Substitutions in a nanobody against a Xanthobacter DUF4412 protein

Target, a DUF4412 domain-containing protein from Xanthobacter: MPALAVAAGVLGLGLSPANADPVPLPTTDFSLKADLKRGGTIDIAHSQGRMRVEIQKPNIPGSMVGIIDLKARSMVVRTPNLPTMAVEIELPPEYVLGALTGTGLRVGEDKVAGEACDLWKIDPQMKSALGPTTACITPDGIALRTAVEIKGTKQTVFEATTLTRGPQDQAQFQLPPGIQVVKVPKGKIGSALGIPGLGGGPADMAQPPAPGPATKP

Starting nanobody, numbered sequentially along the chain: QVQLVESGGGSVQAGGSLRLSCAASGNTFILFTMGWFRQGPGKEREGVASINTILDITYYTDSVKGRFTISQDNAKNTIYLQMNSLKPEDTAMYFCAGGTIWLGTSLRPSDYNYWGRGTQVTVSS

Modelled complex:
């Protein structure tokens, strides 16, 4: 009865938060690939609630790597210019690659990369910008396509081109030896990546935003 | 580490167009989100348009949607703001900003850590 009542109640209003269902999370080992719209690649691997996301953009040497723990809701980020460091942050609420967390409604079916998946409309948990997220999620929780909707316009975030289920090398979900991990307090993500203002020294201090024009008498 | 330099501001009559540019230099690979902000006389700085540089997701404040377009050229580490159908209320100092929101984007100034010096846009009636 809950699933039937949820579908009927949610179409109306925000009266029925209990009518939304938890979005299924991945329950199997897999790897997938996707292409970025303007070139570049996304490679994703998952095992037992841990994910590795590798993003390579055109004309930029190296890859950005995120290692995610979906249960702990944490992410460790490595960038090419800081090869001996990683930054541990809270998993951003806008995270939408390969898996989604949250609640939503199943609103249909589709096929992506030769795989059947359920269409979900996800309630936003993001406080920074993005409106509702839609996703095509397999029964075993693999998000194969995600899109965000802004003012009625859907923008695809990624769409898988290949999916392979099967065992994953566990070493890929761990940092190499010798990597220093720095934790970031909740709500200070930008400061933790060492993003100072102009003329900054080492990337250990954030700088305040530039003010508006100076006042004149 | 990261320097942002705006250009392309100026004066234009209502209904006209301008294109702003923001060139980023330094360790630009950490700029996962970039955006345009503006501050009019006696007003607080507000978000205008933002882009996730990895995923090309864009977001606009309501008052500019359909008139302004944010875009990027990754090879030049540059973002743009094409401003069409300009109105007197668009008059402001426009700032480029860069931040590290990895897989999203934002119009909140507090989510951005790098700022340009600004370029003035003046729209006369």
């Amino acid at each position: 009865m809950p699933a039937l009542a949820v579908a009927a109640g949610v179409l109306g209003l925000g009266l029925s938060p209990a009518n939304a269902d938890p979005v299924p999370l991945p329950t199997t080992d897999f790897s997938l690939k996707a292409d970025l719209k303007r070139g570049g690649t996304i490679d994703i691997a998952h095992s037992q609630g841990r994910m590795r996301v590798e993003i390579q953009k055109p004309n930029i040497p190296g890859s950005m790597v995120g290692i995610i723990d979906l249960k702990a809701r944490s992410m460790v980020v490595r960038t090419p210019n800081l090869p001996t460091m990683a930054v541990e942050i809270e998993l951003p609420p806008e995270y939408v690659l390969g898996a989604l967390t949250g609640t939503g409604l199943r609103v249909g079916e589709d096929k992506v990369a030769g795989e059947a998946c359920d269409l979900w409309k996800i309630d936003p948990q993001m406080k920074s910008a993005l409106g509702p997220t839609t996703a095509c999620i397999t029964p075993d929780g693999i998000a194969l396509r995600t899109a965000v909707e802004i003012k009625g316009t859907k923008q695809t975030v990624f769409e898988a081109t290949t999916l392979t289920r099967g065992p994953q090398d566990q070493a890929q979900f761990q940092l190499p030896p010798g990597i220093q991990v720095v934790k970031v307090p909740k709500g200070k993500i930008g400061s933790a990546l060492g993003i100072p203002g102009l003329g900054g020294g080492p990337a250990d201090m954030a700088q305040p935003p530039a003010p508006g024009p100076a006042t004149k008498p | 580490q990261v320097q942002l330099v705006e250009s392309g501001g100026g004066s234009v009559q209502a209904g006209g167009s301008l294109r702003l540019s923001c060139a980023a230099s330094g360790n630009t690979f950490i700029l996962f989100t970039m955006g345009w902000f503006r501050q009019g006389p006696g007003k607080e700085r507000e978000g205008v348009a933002s882009i996730n540089t990895i995923l090309d997701i864009t977001y606009y404040t309501d008052s500019v949607k359909g008139r302004f377009t944010i875009s990027q050229d990754n090879a030049k580490n540059t973002i743009y703001l094409q401003m069409n159908s300009l109105k007197p209320e668009d008059t402001a100092m426009y700032f480029c900003a860069g931040g590290t929101i990895w897989l999203g984007t934002s119009l909140r100034p507090s989510d951005y850590n790098y700022w340009g010096r600004g370029t003035q846009v003046t729209v006369s009636s």

All structures and binding outcomes described here are computed rather than measured.

Step 1. The starting design serves as the current lead, and its CDR3 takes Leu103 to Gly, Thr105 to Gly and Asn113 to Leu. Predicted affinity is similar, so the lead is unchanged. Gly103 gives up leucine's packing on target Tyr95 and Leu97, Gly105 stays marginal, and Leu113 meets target Gly190 as asparagine did. The nanobody shifts, breaking its Asp62 salt bridge to target Lys151. The contacts do not explain why these losses cost so little.

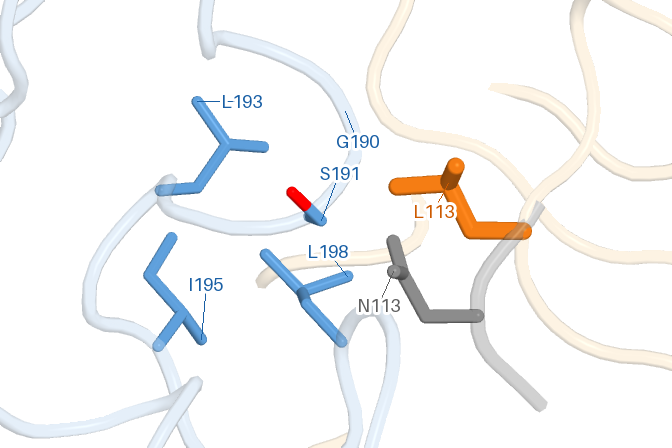
Asn113 to Leu near target Gly190, Leu193 and Ile195, with the old side chain gray, the new one orange and target residues blue. Only one of the repeated predictions is pictured each time, with dashes for its possible hydrogen bonds; some don't hold up in repeat predictions, and the text doesn't count them.

Step 2. Phe29 to Tyr, in CDR1, comes out ahead in predicted affinity and becomes the current lead. Phenylalanine rested on target Thr79. In an adjusted pose, tyrosine also covers target Ile60, Pro80 and Asn81, and hydrogen bonds to the backbone of Pro61. Tyrosine keeps the ring and adds a polar tip, which plausibly suits loops offering both nonpolar surface and exposed backbone.

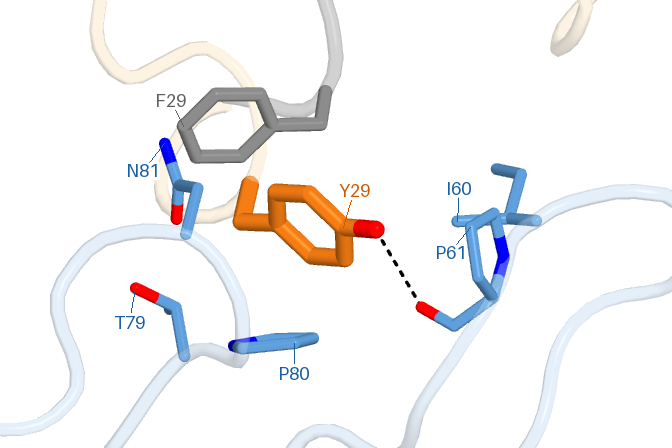
Phe29 to Tyr among target Ile60, Pro61, Thr79, Pro80 and Asn81.

Step 3. Ile101 to Met, Leu103 to Asn and Tyr114 to Leu, all in CDR3, leave the predicted hold on the target looser, and the current lead stays. Asn103 trades packing on target Tyr95, Val96 and Leu97 for a hydrogen bond to the Glu94 backbone. Positions 101 and 114 contribute little contact before or after. Binder Tyr29 also loses its hydrogen bond as the pose moves, so the cost may lie partly outside CDR3.

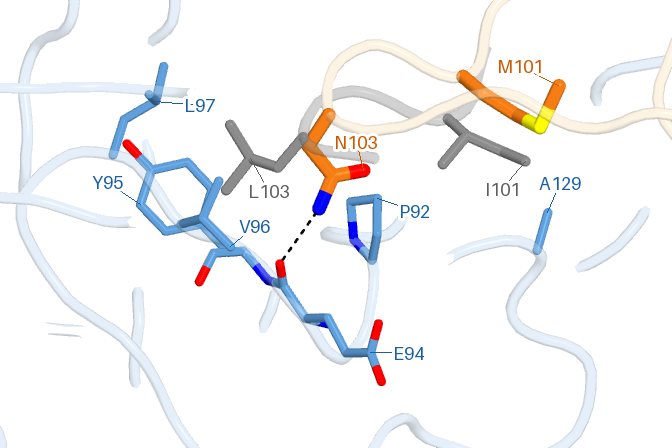
Leu103 to Asn and Ile101 to Met, with target Glu94, Tyr95, Val96 and Leu97.

Step 4. With Asn113 to Phe in CDR3, modelled engagement likely fades sharply, and the substitution is dropped. Asparagine only grazed the target, whereas the ring settles on target Ile195 and Pro196. But the nanobody repositions: its Asn27 leaves target Leu82, and its Tyr29 loses target Pro80 and the bond to Pro61. In this background, the local gain seems to come at the expense of CDR1.

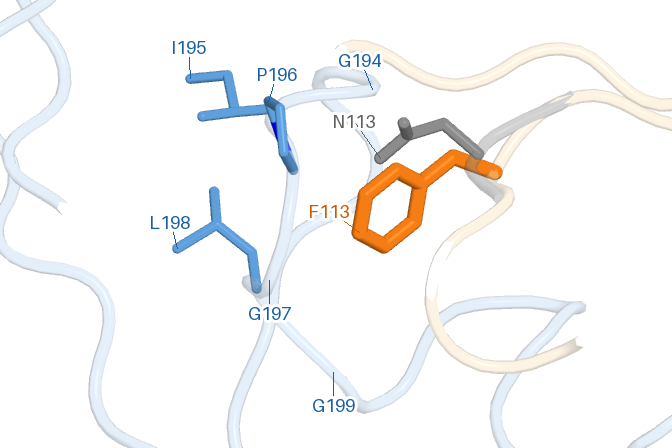
Asn113 to Phe near target Ile195 and Pro196, with the old binder laid onto the new pose.

Step 5. The variant with Tyr29 to Phe, Ile57 to Leu and Thr105 to Ile has lower predicted affinity than the current lead and is set aside. In CDR2, Leu57 adds packing on target Val148 and Ile150. However, Phe29 loses target Ile60, Pro80 and the Pro61 hydrogen bond, while Ile105 lacks threonine's packing and backbone pairing with target Leu130. The result agrees with step 2, though the reversal is not isolated here.

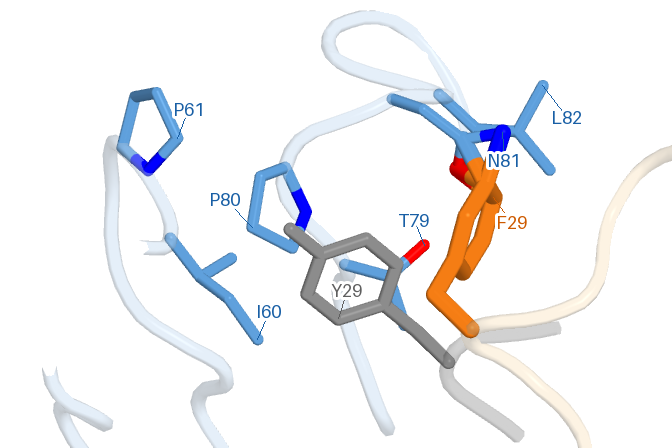
Tyr29 to Phe beside target Ile60, Pro61, Thr79, Pro80 and Asn81.

Step 6. Tyr29 to Gly, Trp102 to Val and Pro109 to Ala come out far behind in predicted affinity, so the current lead stands. Gly29 keeps only a faint contact with target Asn81. In CDR3, tryptophan lay against target Val53, Ile55, Met75 and Leu91, but valine just brushes Val77. Position 109 has no steady contact either way. Shrinking both aromatics at once probably leaves too much nonpolar surface uncovered.

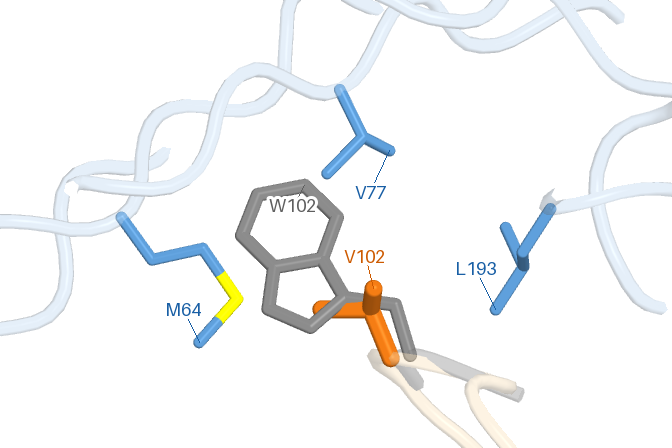
Trp102 to Val near target Met64, Val77 and Leu193, with the old binder laid onto the new pose.

Step 7. Phe32 to Thr, Thr58 to Gln and Asp111 to Ser leave the modelled hold much looser and are discarded. In CDR1, phenylalanine spanned target Met64, Met75, Val77 and Ile89, while the smaller threonine reaches only Met64. In CDR2, Gln58 loses the backbone hydrogen bond to target Gln155. Position 111 remains peripheral. Either the lost hydrophobic cover or the lost bond could account for the drop.

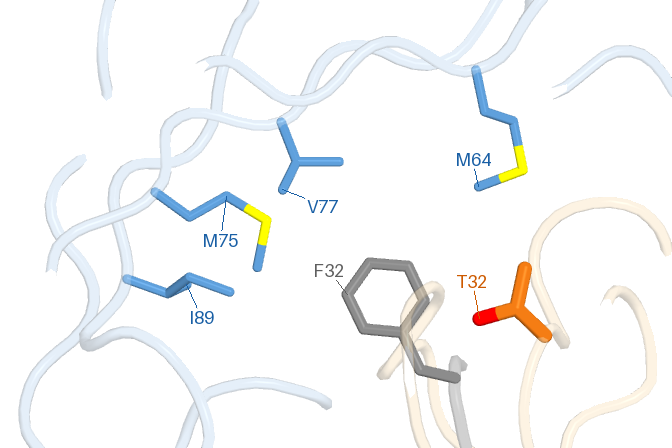
Phe32 to Thr against target Met64, Met75, Val77 and Ile89.

Step 8. With Gly26 to Arg, Leu55 to Tyr and Arg108 to Thr, predicted engagement likely weakens, and the current lead is kept. In CDR2, Tyr55 retains target Leu97 and Val157 and adds Leu36. Arg26 finds no steady partner, and Thr108 forfeits arginine's packing on target Ser128 and hydrogen bond to the Lys127 backbone. CDR1 also sheds contacts, so the larger residue at 55 is not necessarily the cause.

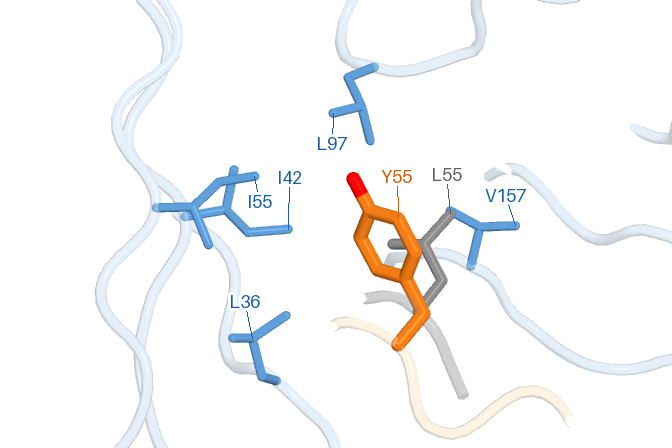
Leu55 to Tyr among target Leu36, Ile42, Ile55, Leu97 and Val157.

Step 9. The variant carrying Ile54 to Phe, Leu55 to Ile and Tyr112 to Thr has far lower predicted affinity and is not kept. In the current lead, binder Ile54 sits against target Ile55 and Met64, binder Leu55 against target Leu97 and Val157, and Tyr112 has no steady contact. The variant cannot be placed reliably, so there are no new contacts to compare. Crowding by Phe54 is possible but unproven.

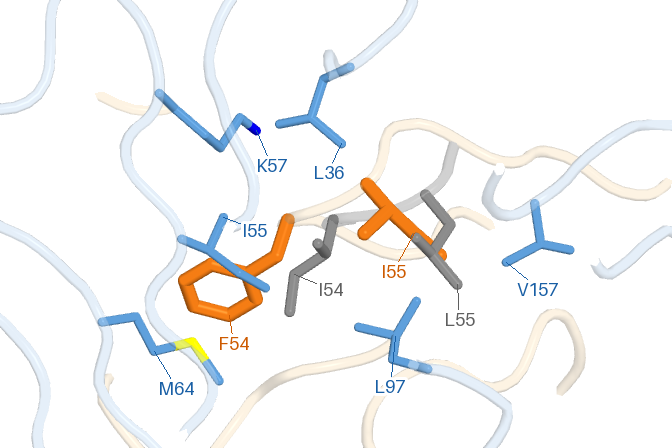
Ile54 to Phe and Leu55 to Ile, with target Leu36, Ile55, Met64, Leu97 and Val157.

Step 10. Asp111 to Tyr, in CDR3, comes out behind the current lead in computed affinity and is dropped. Aspartate only skimmed target Ala129, while tyrosine lies on Ser128 and Ala129 and hydrogen bonds to the Lys127 backbone. Yet in the altered pose, binder Tyr29 loses its bond to target Pro61 and binder Phe32 leaves target Met75. As in step 4, a new CDR3 contact appears to unsettle CDR1.

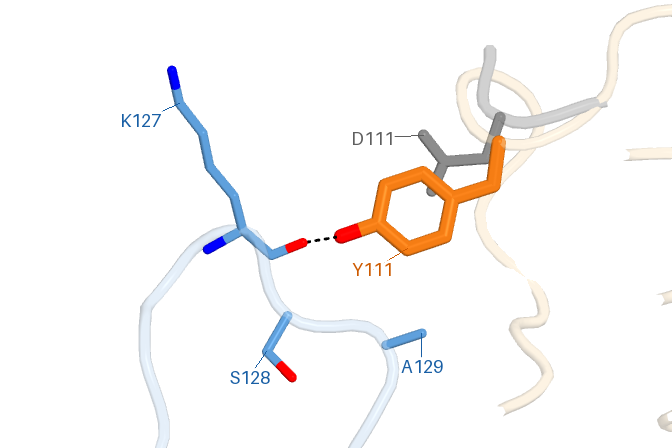
Asp111 to Tyr beside target Lys127, Ser128 and Ala129.

Step 11. Leu55 to Phe, Tyr59 to Asn and Trp102 to Leu tighten the predicted hold, giving a new current lead. Phe55 keeps target Leu97 and Val157, adds Leu36 and Ile42, and forms a backbone hydrogen bond with Lys37. Asn59 keeps target Ile150 but releases Leu130. Leu102 touches target Met75 and Leu97, covering less than tryptophan did. Binder Tyr60 also gains a backbone bond to target Lys151. Closer seating around CDR2 may outweigh the losses, but no single substitution can be credited.

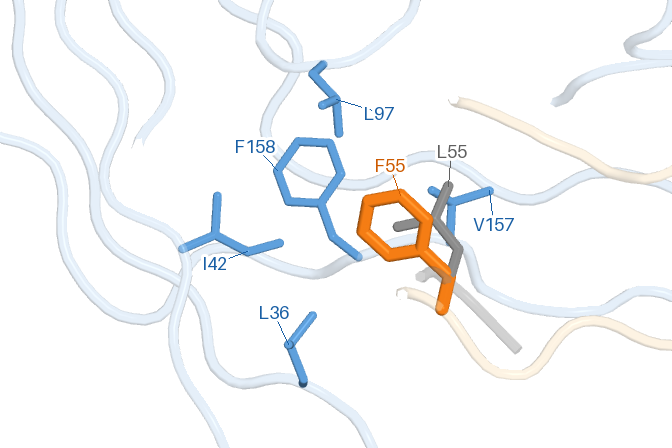
Leu55 to Phe among target Leu36, Ile42, Leu97, Val157 and Phe158.

Step 12. With Ile30 to Met, Asn52 to Ser, Ser110 to Tyr and Asn113 to Phe, modelled engagement likely intensifies, and this variant becomes the current lead. Met30 turns a glancing contact with target Thr79 into packing. Position 52 still has no steady partner, and Tyr110 only brushes target Gln207. Phe113 now rests on target Gly190, whose lack of a side chain may let a ring approach closely. Binder Phe55 loses target Ile42 and its Lys37 bond, so the contacts only partly explain the gain. The contrast with step 4 suggests that the effect of Phe113 depends on the rest of the design.

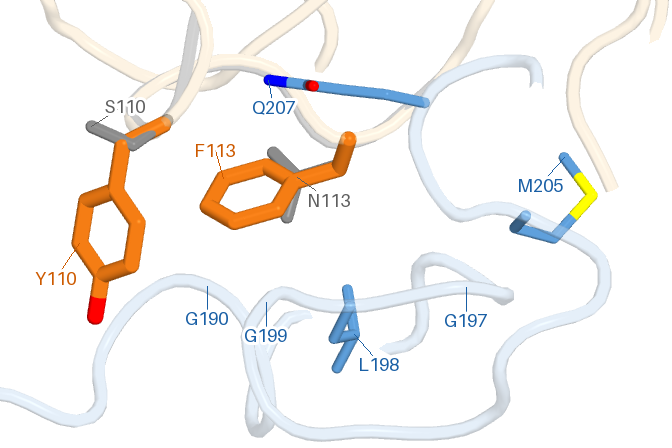
Asn113 to Phe and Ser110 to Tyr near target Gly190 and Gln207, with the old binder laid onto the new pose.

Step 13. The Tyr29 to Gln variant has lower predicted affinity, and the current lead keeps its tyrosine. That ring now spreads across target Ile60, Met64, Thr79, Pro80 and Asn81, whereas glutamine reaches only Ile60. New contacts between binder Thr100 and target Gly190 do not compensate. A flexible polar side chain apparently cannot replace the broad aromatic face.

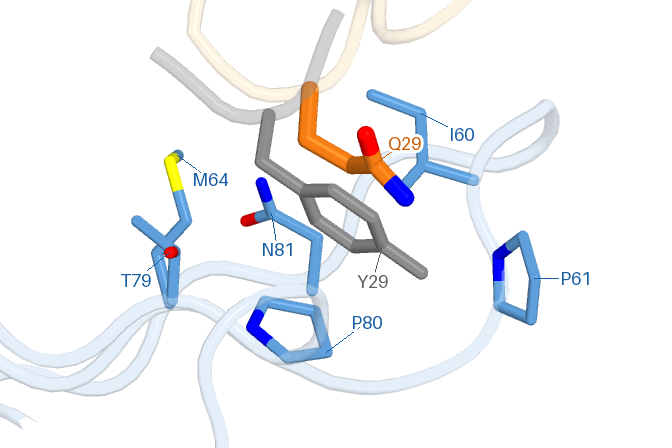
Tyr29 to Gln among target Ile60, Met64, Thr79, Pro80 and Asn81.

Step 14. Tyr29 to Glu, Leu103 to Tyr and Phe113 to Tyr come out behind in predicted affinity and are not adopted. Glu29 retains target Ile60, Pro80 and Asn81 but loses Met64 and Thr79. Tyr103 exchanges target Val157 for Val96 and hydrogen bonds to the Glu94 backbone, while Tyr113 moves from target Gly190 to Leu193. Binder Asn27 loses its bond to target Asn81. Placing a charge on largely nonpolar surface may contribute, though the effects are not separable.

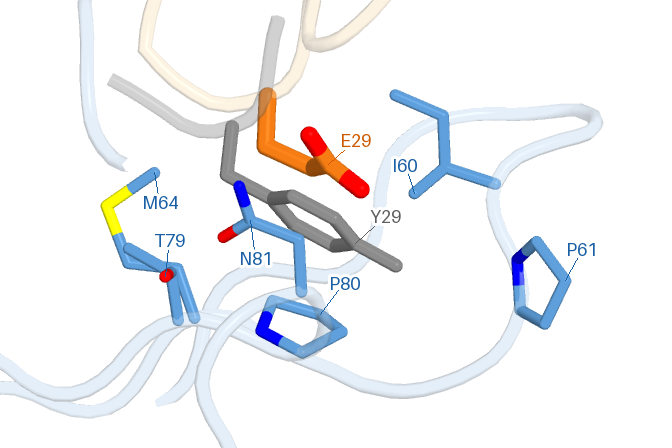
Tyr29 to Glu among target Ile60, Met64, Thr79, Pro80 and Asn81.

The best design overall is the lead from step 12, with a confidently modelled interface and far better predicted binding than the start. It carries Phe29 to Tyr, Ile30 to Met, Asn52 to Ser, Leu55 to Phe, Tyr59 to Asn, Trp102 to Leu, Ser110 to Tyr and Asn113 to Phe.

Final sequence: QVQLVESGGGSVQAGGSLRLSCAASGNTYMLFTMGWFRQGPGKEREGVASISTIFDITNYTDSVKGRFTISQDNAKNTIYLQMNSLKPEDTAMYFCAGGTILLGTSLRPYDYFYWGRGTQVTVSS

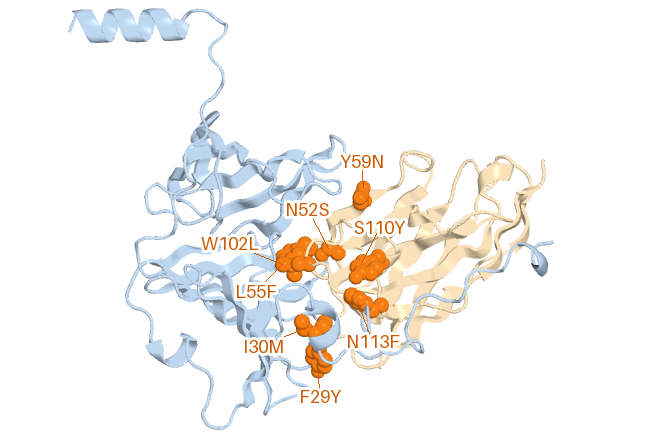
The final complex, with the target pale blue, the binder pale orange and side chains that differ from the start as orange spheres.

For this target, the predictions most clearly favor tyrosine at binder position 29, covering the target's Ile60 and Thr79 to Asn81 loops. Beside it, the best design places Met30 on target Thr79 and Phe32 on target Met64.

In CDR2, they favor hydrophobic side chains at 54, 55 and 57 (Ile, Phe and Ile) against target Leu36, Ile55, Leu97 and Val157, although the evidence comes from combined substitutions. Polar contacts frame this patch: binder Asp56 and Asp62 form salt bridges with target Arg38 and Lys151, and binder Thr58 makes a backbone bond to target Gln155. CDR3 is more dependent on context, with leucine accepted at 102 and phenylalanine at 113 favored only alongside other changes.

The predictions argue against giving up Tyr29, and more tentatively against shrinking Phe32 or enlarging Ile54. They also disfavor bulky CDR3 additions that gain a local contact while pulling CDR1 out of place.